# Side-chain swaps in a nanobody designed against a Pseudomonas antitoxin

The target is an antitoxin from Pseudomonas, possibly a single domain of it. The site is mostly helical, with an adjoining loop, and mixes nonpolar and acidic side chains.

Target sequence: MNSPLFSSVVAYAQQCERQLAEILHLRPNLDRKQVSAWVDEQSHARADSDPLQLLRLINAKVRSGKRLPWE

Starting nanobody: EVQLVESGGGLVEAGGSLRLSCVASGLSLRFLDMAWFRQVPGQEREFVSHISHSGRNTYYADSVKGRFTISRDNAKNAMYLQMNELKPDDTAVYYCAAAPWTGGNVGSESAYPFWGQGTQVTVSS

Predicted starting complex, target first:
């Protein structure tokens, strides 16, 4: 019952959740809903923006101690 | 098992209302865009409505604007379609669909790789 597209959606969702978990581990005072809302707004405003890539950007900023885009 | 399951379909008189639900299992919907499509046998699936993963952005086909409302509850891992002022032309099988990213192509069937099995909505005159 598995198609390549089906498996890639599951893998994508899991990767997004892993990125979010890492972000919140490093910055536990962040609001999960705020991160999700910012990612959605950027994806919409810039049609070529991928939520997973945006989460990876946030993660990189957190790991380097830099300010988040909405701060 | 990973799946999307639609429910809430049925038979309703014209002018009535129905509320459809789509619940995911084995898959988190939090970062997925979601949509409703509908299909009359022998025809292509028709776009009905789209909601972004956070719920901040919604889109509707012209034929349902003002009558249908899409919503989601990520805590319940679910999406909904409230259908008011139903017409016989709304008779179809309704499908929920999920995608990692739709870009600007929210109304295209090909933008959504993952689909439920459908629920029948029948509107009598």
């Amino acid at each position: 019952m598995n198609s390549p597209l089906f498996s890639s959606v599951v893998a994508y969702a899991q990767q997004c959740e892993r990125q979010l978990a890492e972000i919140l581990h490093l910055r536990p005072n962040l609001d999960r809903k705020q991160v999700s809302a910012w990612v959605d707004e950027q994806s919409h405003a810039r049609a070529d923006s991928d939520p997973l890539q945006l989460l990876r950007l946030i993660n990189a900023k957190v790991r380097s101690g830099k300010r988040l885009p909405w701060e | 098992e990973v799946q999307l399951v639609e429910s809430g379909g049925g038979l309703v008189e014209a002018g009535g209302s129905l509320r459809l639900s789509c619940v995911a299992s084995g898959l988190s919907l939090r970062f997925l865009d979601m949509a409703w499509f509908r299909q009359v046998p022998g025809q292509e699936r028709e776009f009905v409505s789209h909601i972004s993963h956070s719920g901040r952005n919604t889109y509707y086909a012209d034929s349902v604007k003002g009558r249908f409302t899409i919503s989601r509850d990520n805590a319940k891992n679910a999406m909904y379609l409230q259908m008011n002022e139903l017409k016989p032309d709304d008779t179809a099988v309704y499908y929920c669909a999920a995608a990692p990213w739709t870009g600007g192509n929210v109304g295209s069937e090909s933008a959504y790789p993952f689909w439920g099995q459908g629920t029948q909505v029948t509107v009598s005159s």

Numbering is sequential along each chain, not by an antibody scheme. Structures and changes in binding alike are computed, not measured. Each mutant is built on, and compared with, the running best, initially the starting nanobody. Swapped residues are always the binder's, and the residues they contact are the target's.

(1) The first mutant combines S28N and R30N in CDR1 with S54R in CDR2. Ser28 hydrogen-bonds to Glu17, Arg30 forms a salt bridge with Glu17 but lies near the like-charged Arg32, and Ser54 hydrogen-bonds to Asp40. The mutant is expected to be a weaker binder and is dropped. Asn30 hydrogen-bonds to Glu17, but Asn28 and Arg54 merely rest against the target, so lost polar bonds may explain the decline.

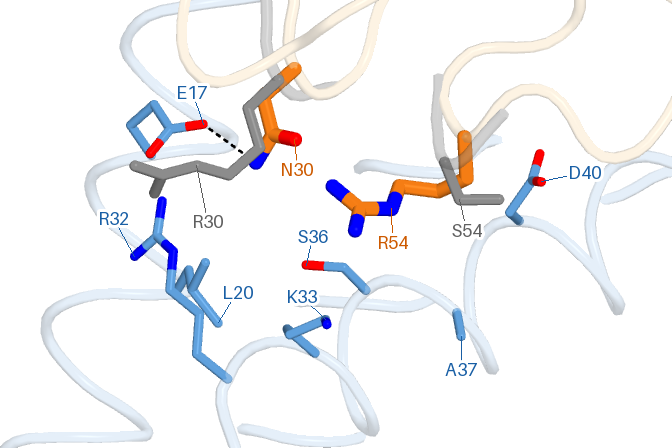
R30N and S54R near target Glu17 and Asp40, with old side chains gray, new ones orange and target residues blue. Throughout, dashed lines are the polar contacts of just the one model drawn; some don't hold up in repeat predictions, and the text doesn't count them.

(2) L32F, S52A and P100V alter one residue in each CDR. Leu32 lies against Val9, Tyr12 and Ala13, Ser52 hydrogen-bonds to Asp40, and Pro100 touches Tyr12. A far weaker binder is expected, and the model cannot place it reliably. Crowding near Tyr12 or loss of the serine hydroxyl could be responsible.

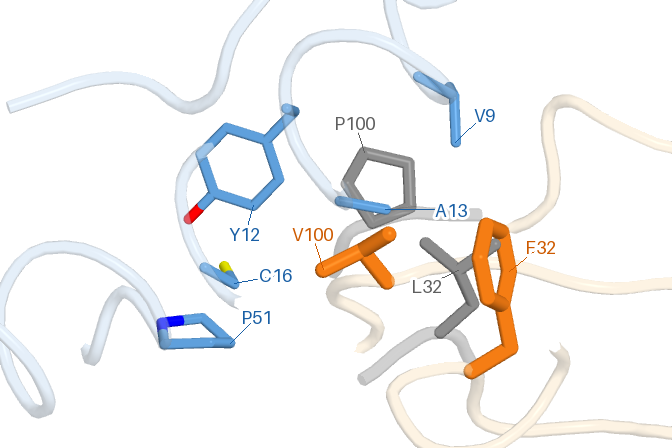
P100V and L32F beside target Val9, Tyr12 and Ala13.

(3) L27D, S52T and F114I replace the CDR1 leucine touching Val10, the serine bonded to Asp40, and the CDR3 phenylalanine covering Phe6 and Val9. This mutant is expected to bind far more weakly, and its placement is uncertain. A carboxylate beside the nonpolar Val10 is one plausible cause among the three swaps.

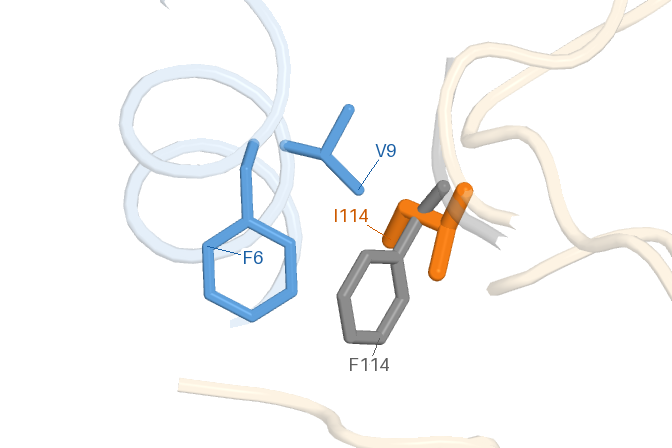
F114I beside target Phe6 and Val9.

(4) F31L accompanies S52R and N57T. In CDR1, Phe31 contacts Cys16, Leu20, Ser36 and Leu55; in CDR2, Ser52 and Asn57 hydrogen-bond to Asp40. The expectation is a far weaker binder, with no dependable binding geometry. Leucine may underfill the phenylalanine's space, and arginine may be too large for position 52.

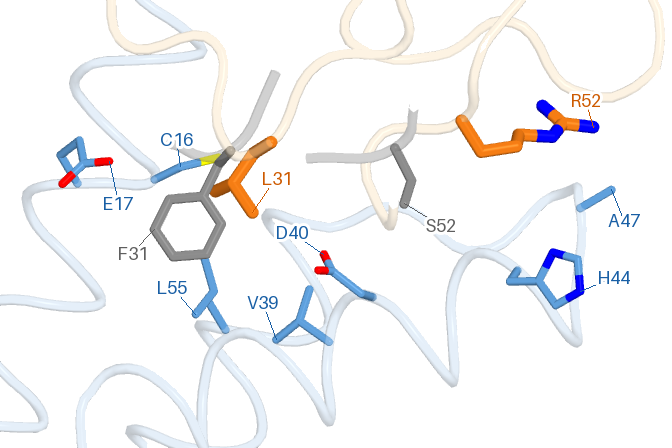
F31L and S52R among target Cys16, Asp40 and Leu55.

(5) H53F and N57R both fall in CDR2. His53 touches Val39 and hydrogen-bonds to Asp40, while Asn57 bonds to Asp40 and touches His44. The mutant is expected to be a stronger binder and becomes the running best. Phe53 lies against Val39, Asp40, His44 and Pro51, and Arg57 forms salt bridges with Asp40 and Glu41 and a hydrogen bond to His44. Broader packing and complementary charge may both contribute.

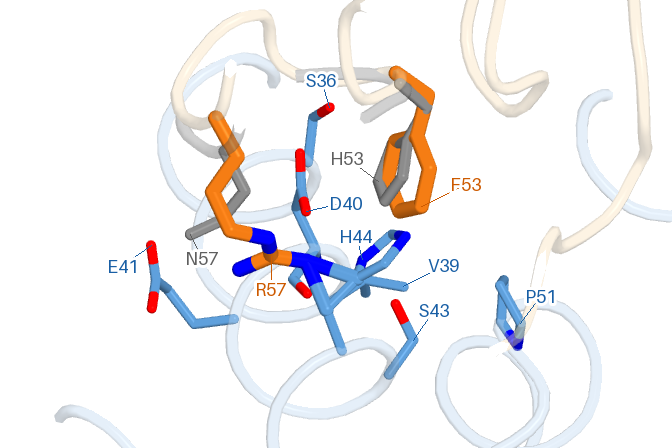
H53F and N57R with target Val39, Asp40, Glu41, His44 and Pro51.

(6) The next swaps are S28T, R30S and P100A. Ser28 and Arg30 both engage Glu17, the arginine still close to Arg32, and Pro100 now touches Val9 and Tyr12. A stronger binder is expected, so all three are carried forward. Thr28 rests on Glu17, Ser30 hydrogen-bonds to it, and Ala100 touches Tyr12. Relief of repulsion from Arg32 may help, although Asn30 also removed that charge in a mutant that fared worse.

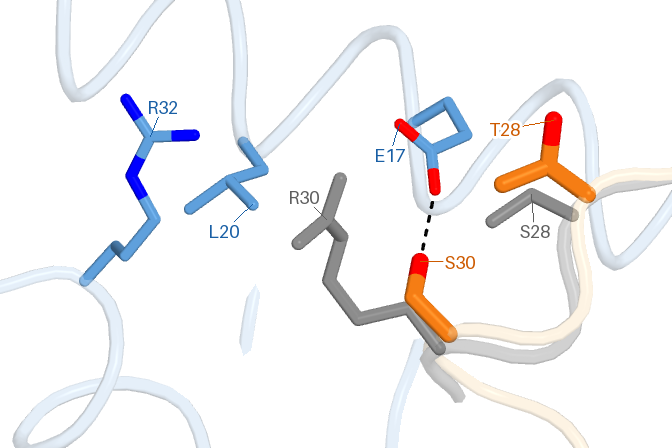
R30S and S28T near target Glu17, Leu20 and Arg32.

(7) S54R, R57K and Y59K place basic side chains along CDR2. Ser54 hydrogen-bonds to Asp40, Arg57 now only rests on His44, and Tyr59 grazes His44. The result is expected to be a far weaker binder. Arg54 contacts Ser36, Ala37 and Asp40 without the serine's hydrogen bonds, Lys57 stays on His44, and Lys59 finds no steady partner. Ser30 also loses its bond to Glu17. Positive charge alone appears insufficient near this acidic surface.

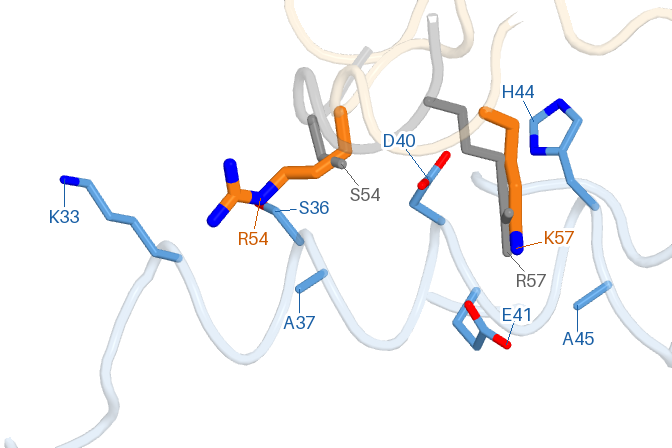
S54R and R57K near target Asp40, Glu41 and His44.

(8) L27F, F31D and A100W change the contacts with Val10, the Cys16–Leu20–Leu55 patch and Tyr12, respectively. The mutant is expected to be a far weaker binder, and no trustworthy complex emerges. Aspartate would bury a charge in a hydrophobic patch, and tryptophan may not fit beside Tyr12.

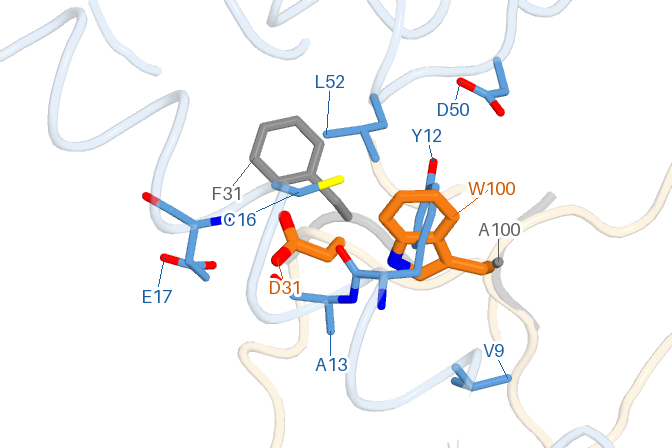
F31D and A100W, laid onto the earlier design's pose, near target Tyr12 and Cys16.

(9) R56V replaces a CDR2 arginine salt-bridged to Glu41, and W101F a CDR3 tryptophan lying on Ala47, Ser49, Asp50 and Pro51. Binding is expected to be about the same, and the running best stands. Val56 touches Asp40, while Phe101 meets Ser43, Asp50 and Pro51. Unless the swaps offset each other, the salt bridge seems dispensable and a smaller ring adequate.

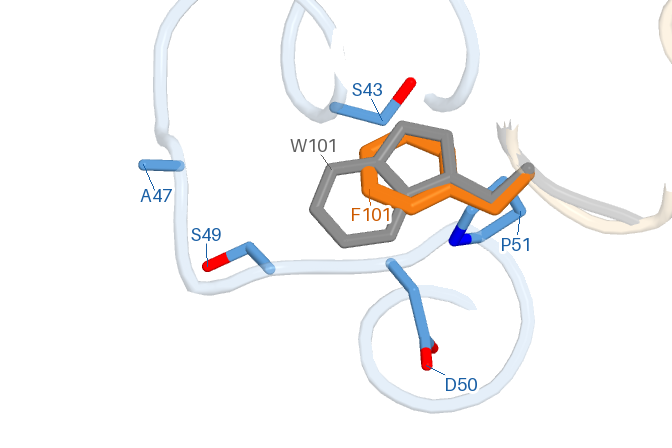
W101F beside target Ser43, Asp50 and Pro51.

(10) L32I in CDR1 joins E109A and P113S in CDR3. Leu32 contacts Val9, Tyr12 and Ala13, Glu109 has no steady partner, and Pro113 touches Leu5 and Val9 and hydrogen-bonds through its backbone to Ser3. Expected to be a stronger binder, this mutant becomes the running best. Ile32 keeps Tyr12 and Ala13, Ala109 stays clear of the target, and Ser113 only brushes Val9. The Phe31 backbone gains a hydrogen bond to Tyr12, and Ala100 and Phe114 gain contact with Val9. The loops may seat better, though the swapped residues' own contacts do not explain the gain.

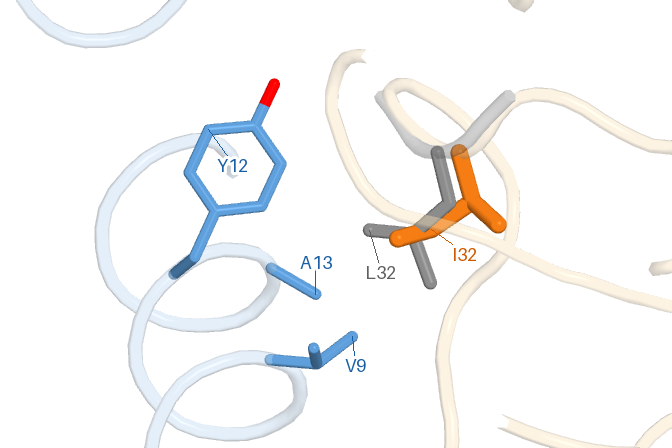
L32I beside target Val9, Tyr12 and Ala13.

(11) I32L, A100G and F114P act on one helix face, where Ile32 touches Tyr12 and Ala13, Ala100 touches Val9 and Tyr12, and Phe114 touches Val9. The mutant is expected to be a comparable binder and is not adopted. Leu32 regains Val9, Gly100 makes little contact, Pro114 meets Phe6, and the bond from Phe31 to Tyr12 disappears. Gains and losses may balance.

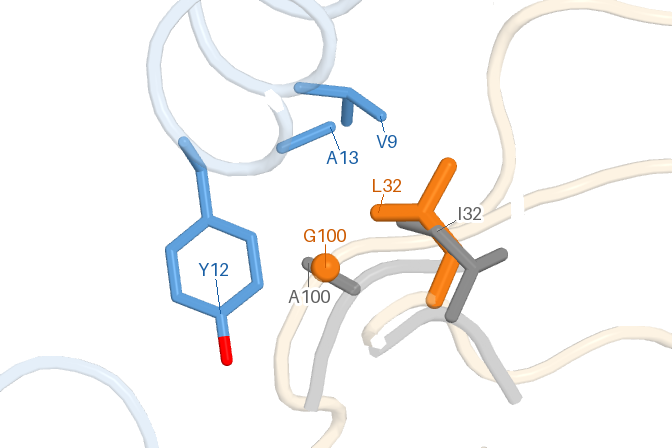
I32L and A100G beside target Val9, Tyr12 and Ala13.

(12) F53N and R57N replace the ring on Val39, Asp40 and Pro51 and the arginine on His44. A far weaker binder is expected. Asn53 keeps only Asp40, and Asn57 scarcely reaches Asp40 or His44. With the reverse trend in mutant 5, this suggests that larger side chains suit this pair of positions, without separating their effects.

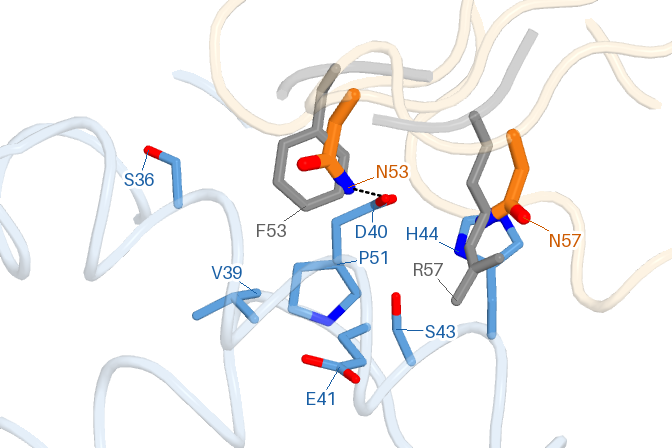
F53N and R57N near target Val39, Asp40, His44 and Pro51.

(13) T28Y, S54D and R56A alter the contact with Glu17, the hydrogen bonds to Asp40 and the salt bridge with Glu41, respectively. This combination is expected to be a far weaker binder. Tyr28 only skims Ala13, and Ala56 touches Asp40 and Glu41. Asp54 gains hydrogen bonds and a salt bridge with Lys33 but sits close to Asp40. That repulsion, with loosened CDR1 contacts at Tyr12, may outweigh the additions.

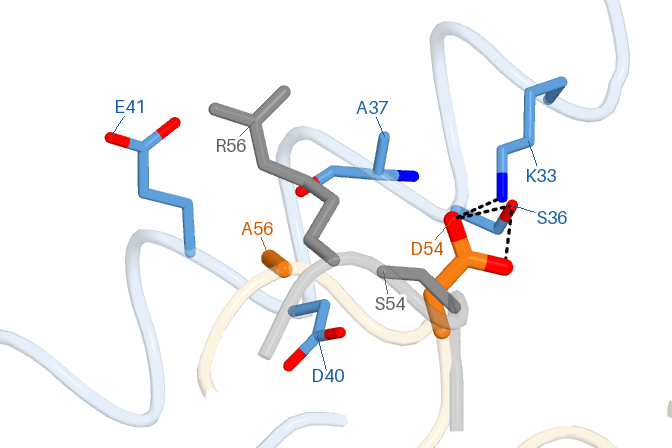
S54D and R56A near target Lys33, Asp40 and Glu41.

(14) S30K, I32T and F53H change the serine bonded to Glu17, the isoleucine on Tyr12 and Ala13, and the phenylalanine on Val39, Asp40 and Pro51. The model expects a far weaker binder and cannot settle on its position. Lysine may revive repulsion from Arg32, while the other swaps make hydrophobic contacts more polar.

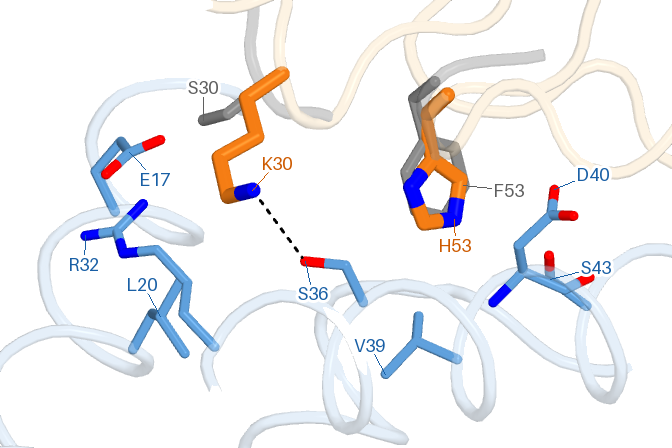
F53H and S30K with target Glu17, Arg32, Val39 and Asp40.

(15) S30V replaces the serine bonded to Glu17, and F114W enlarges the ring on Val9. The mutant is expected to be a far weaker binder. Neither new residue holds a steady contact, and Thr28, Phe31 and Ile32 also lose interactions. Valine's side chain cannot hydrogen-bond, and tryptophan may be too bulky.

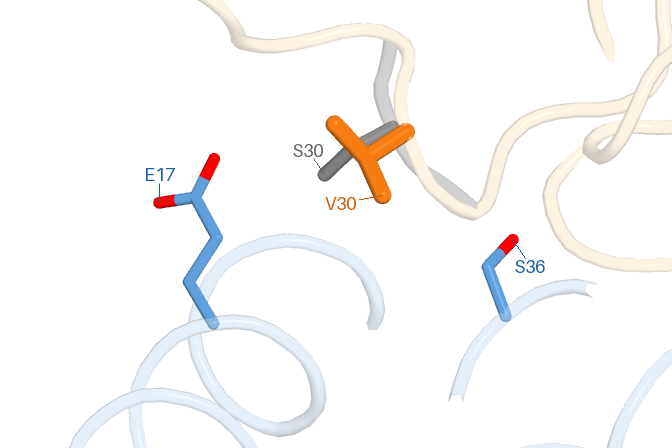
S30V near target Glu17 and Ser36.

(16) S30P, I32A and S113R affect the bond to Glu17, the packing on Tyr12 and Ala13, and a faint contact with Val9. Here a far weaker binder is expected. Pro30 only grazes Glu17 and Arg32, and Ala32 loses steady contact. Arg113 reaches Leu5 and Val9, which apparently cannot compensate for the CDR1 losses.

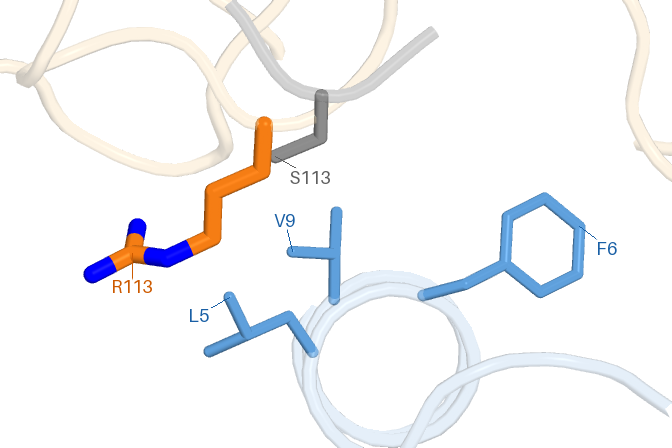
S113R beside target Leu5, Phe6 and Val9.

The overall best is mutant 10, carrying S28T, R30S, L32I, H53F, N57R, P100A, E109A and P113S. Its interface is modelled with confidence, and it is expected to be a far stronger binder than the starting nanobody.

Final nanobody: EVQLVESGGGLVEAGGSLRLSCVASGLTLSFIDMAWFRQVPGQEREFVSHISFSGRRTYYADSVKGRFTISRDNAKNAMYLQMNELKPDDTAVYYCAAAAWTGGNVGSASAYSFWGQGTQVTVSS

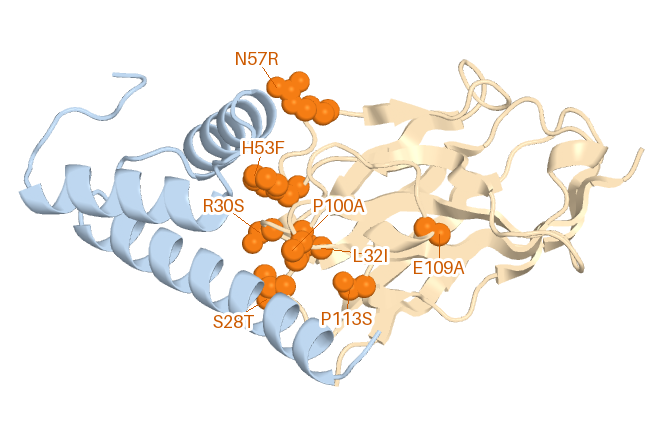
The final complex, with the target pale blue, the binder pale orange and side chains that differ from the start as orange spheres.

Because swaps always came in groups, single-position preferences remain inferences. In CDR1, the predictions favor leucine at 27 against Val10, a small hydroxyl side chain at 30 for Glu17, phenylalanine at 31 on Cys16, Leu20 and Leu55, and isoleucine or leucine at 32 against Tyr12 and Ala13. In CDR2, they favor serines at 52 and 54 bonding to Asp40, phenylalanine at 53 over Val39 and Pro51, and arginine at 57 along His44. In CDR3, they favor a small residue at 100 and an aromatic ring at 101, while phenylalanine or proline serves at 114. They disfavor charges against the nonpolar patches, added bulk beside Tyr12, an acid next to Asp40, and giving up the serines' hydrogen bonds.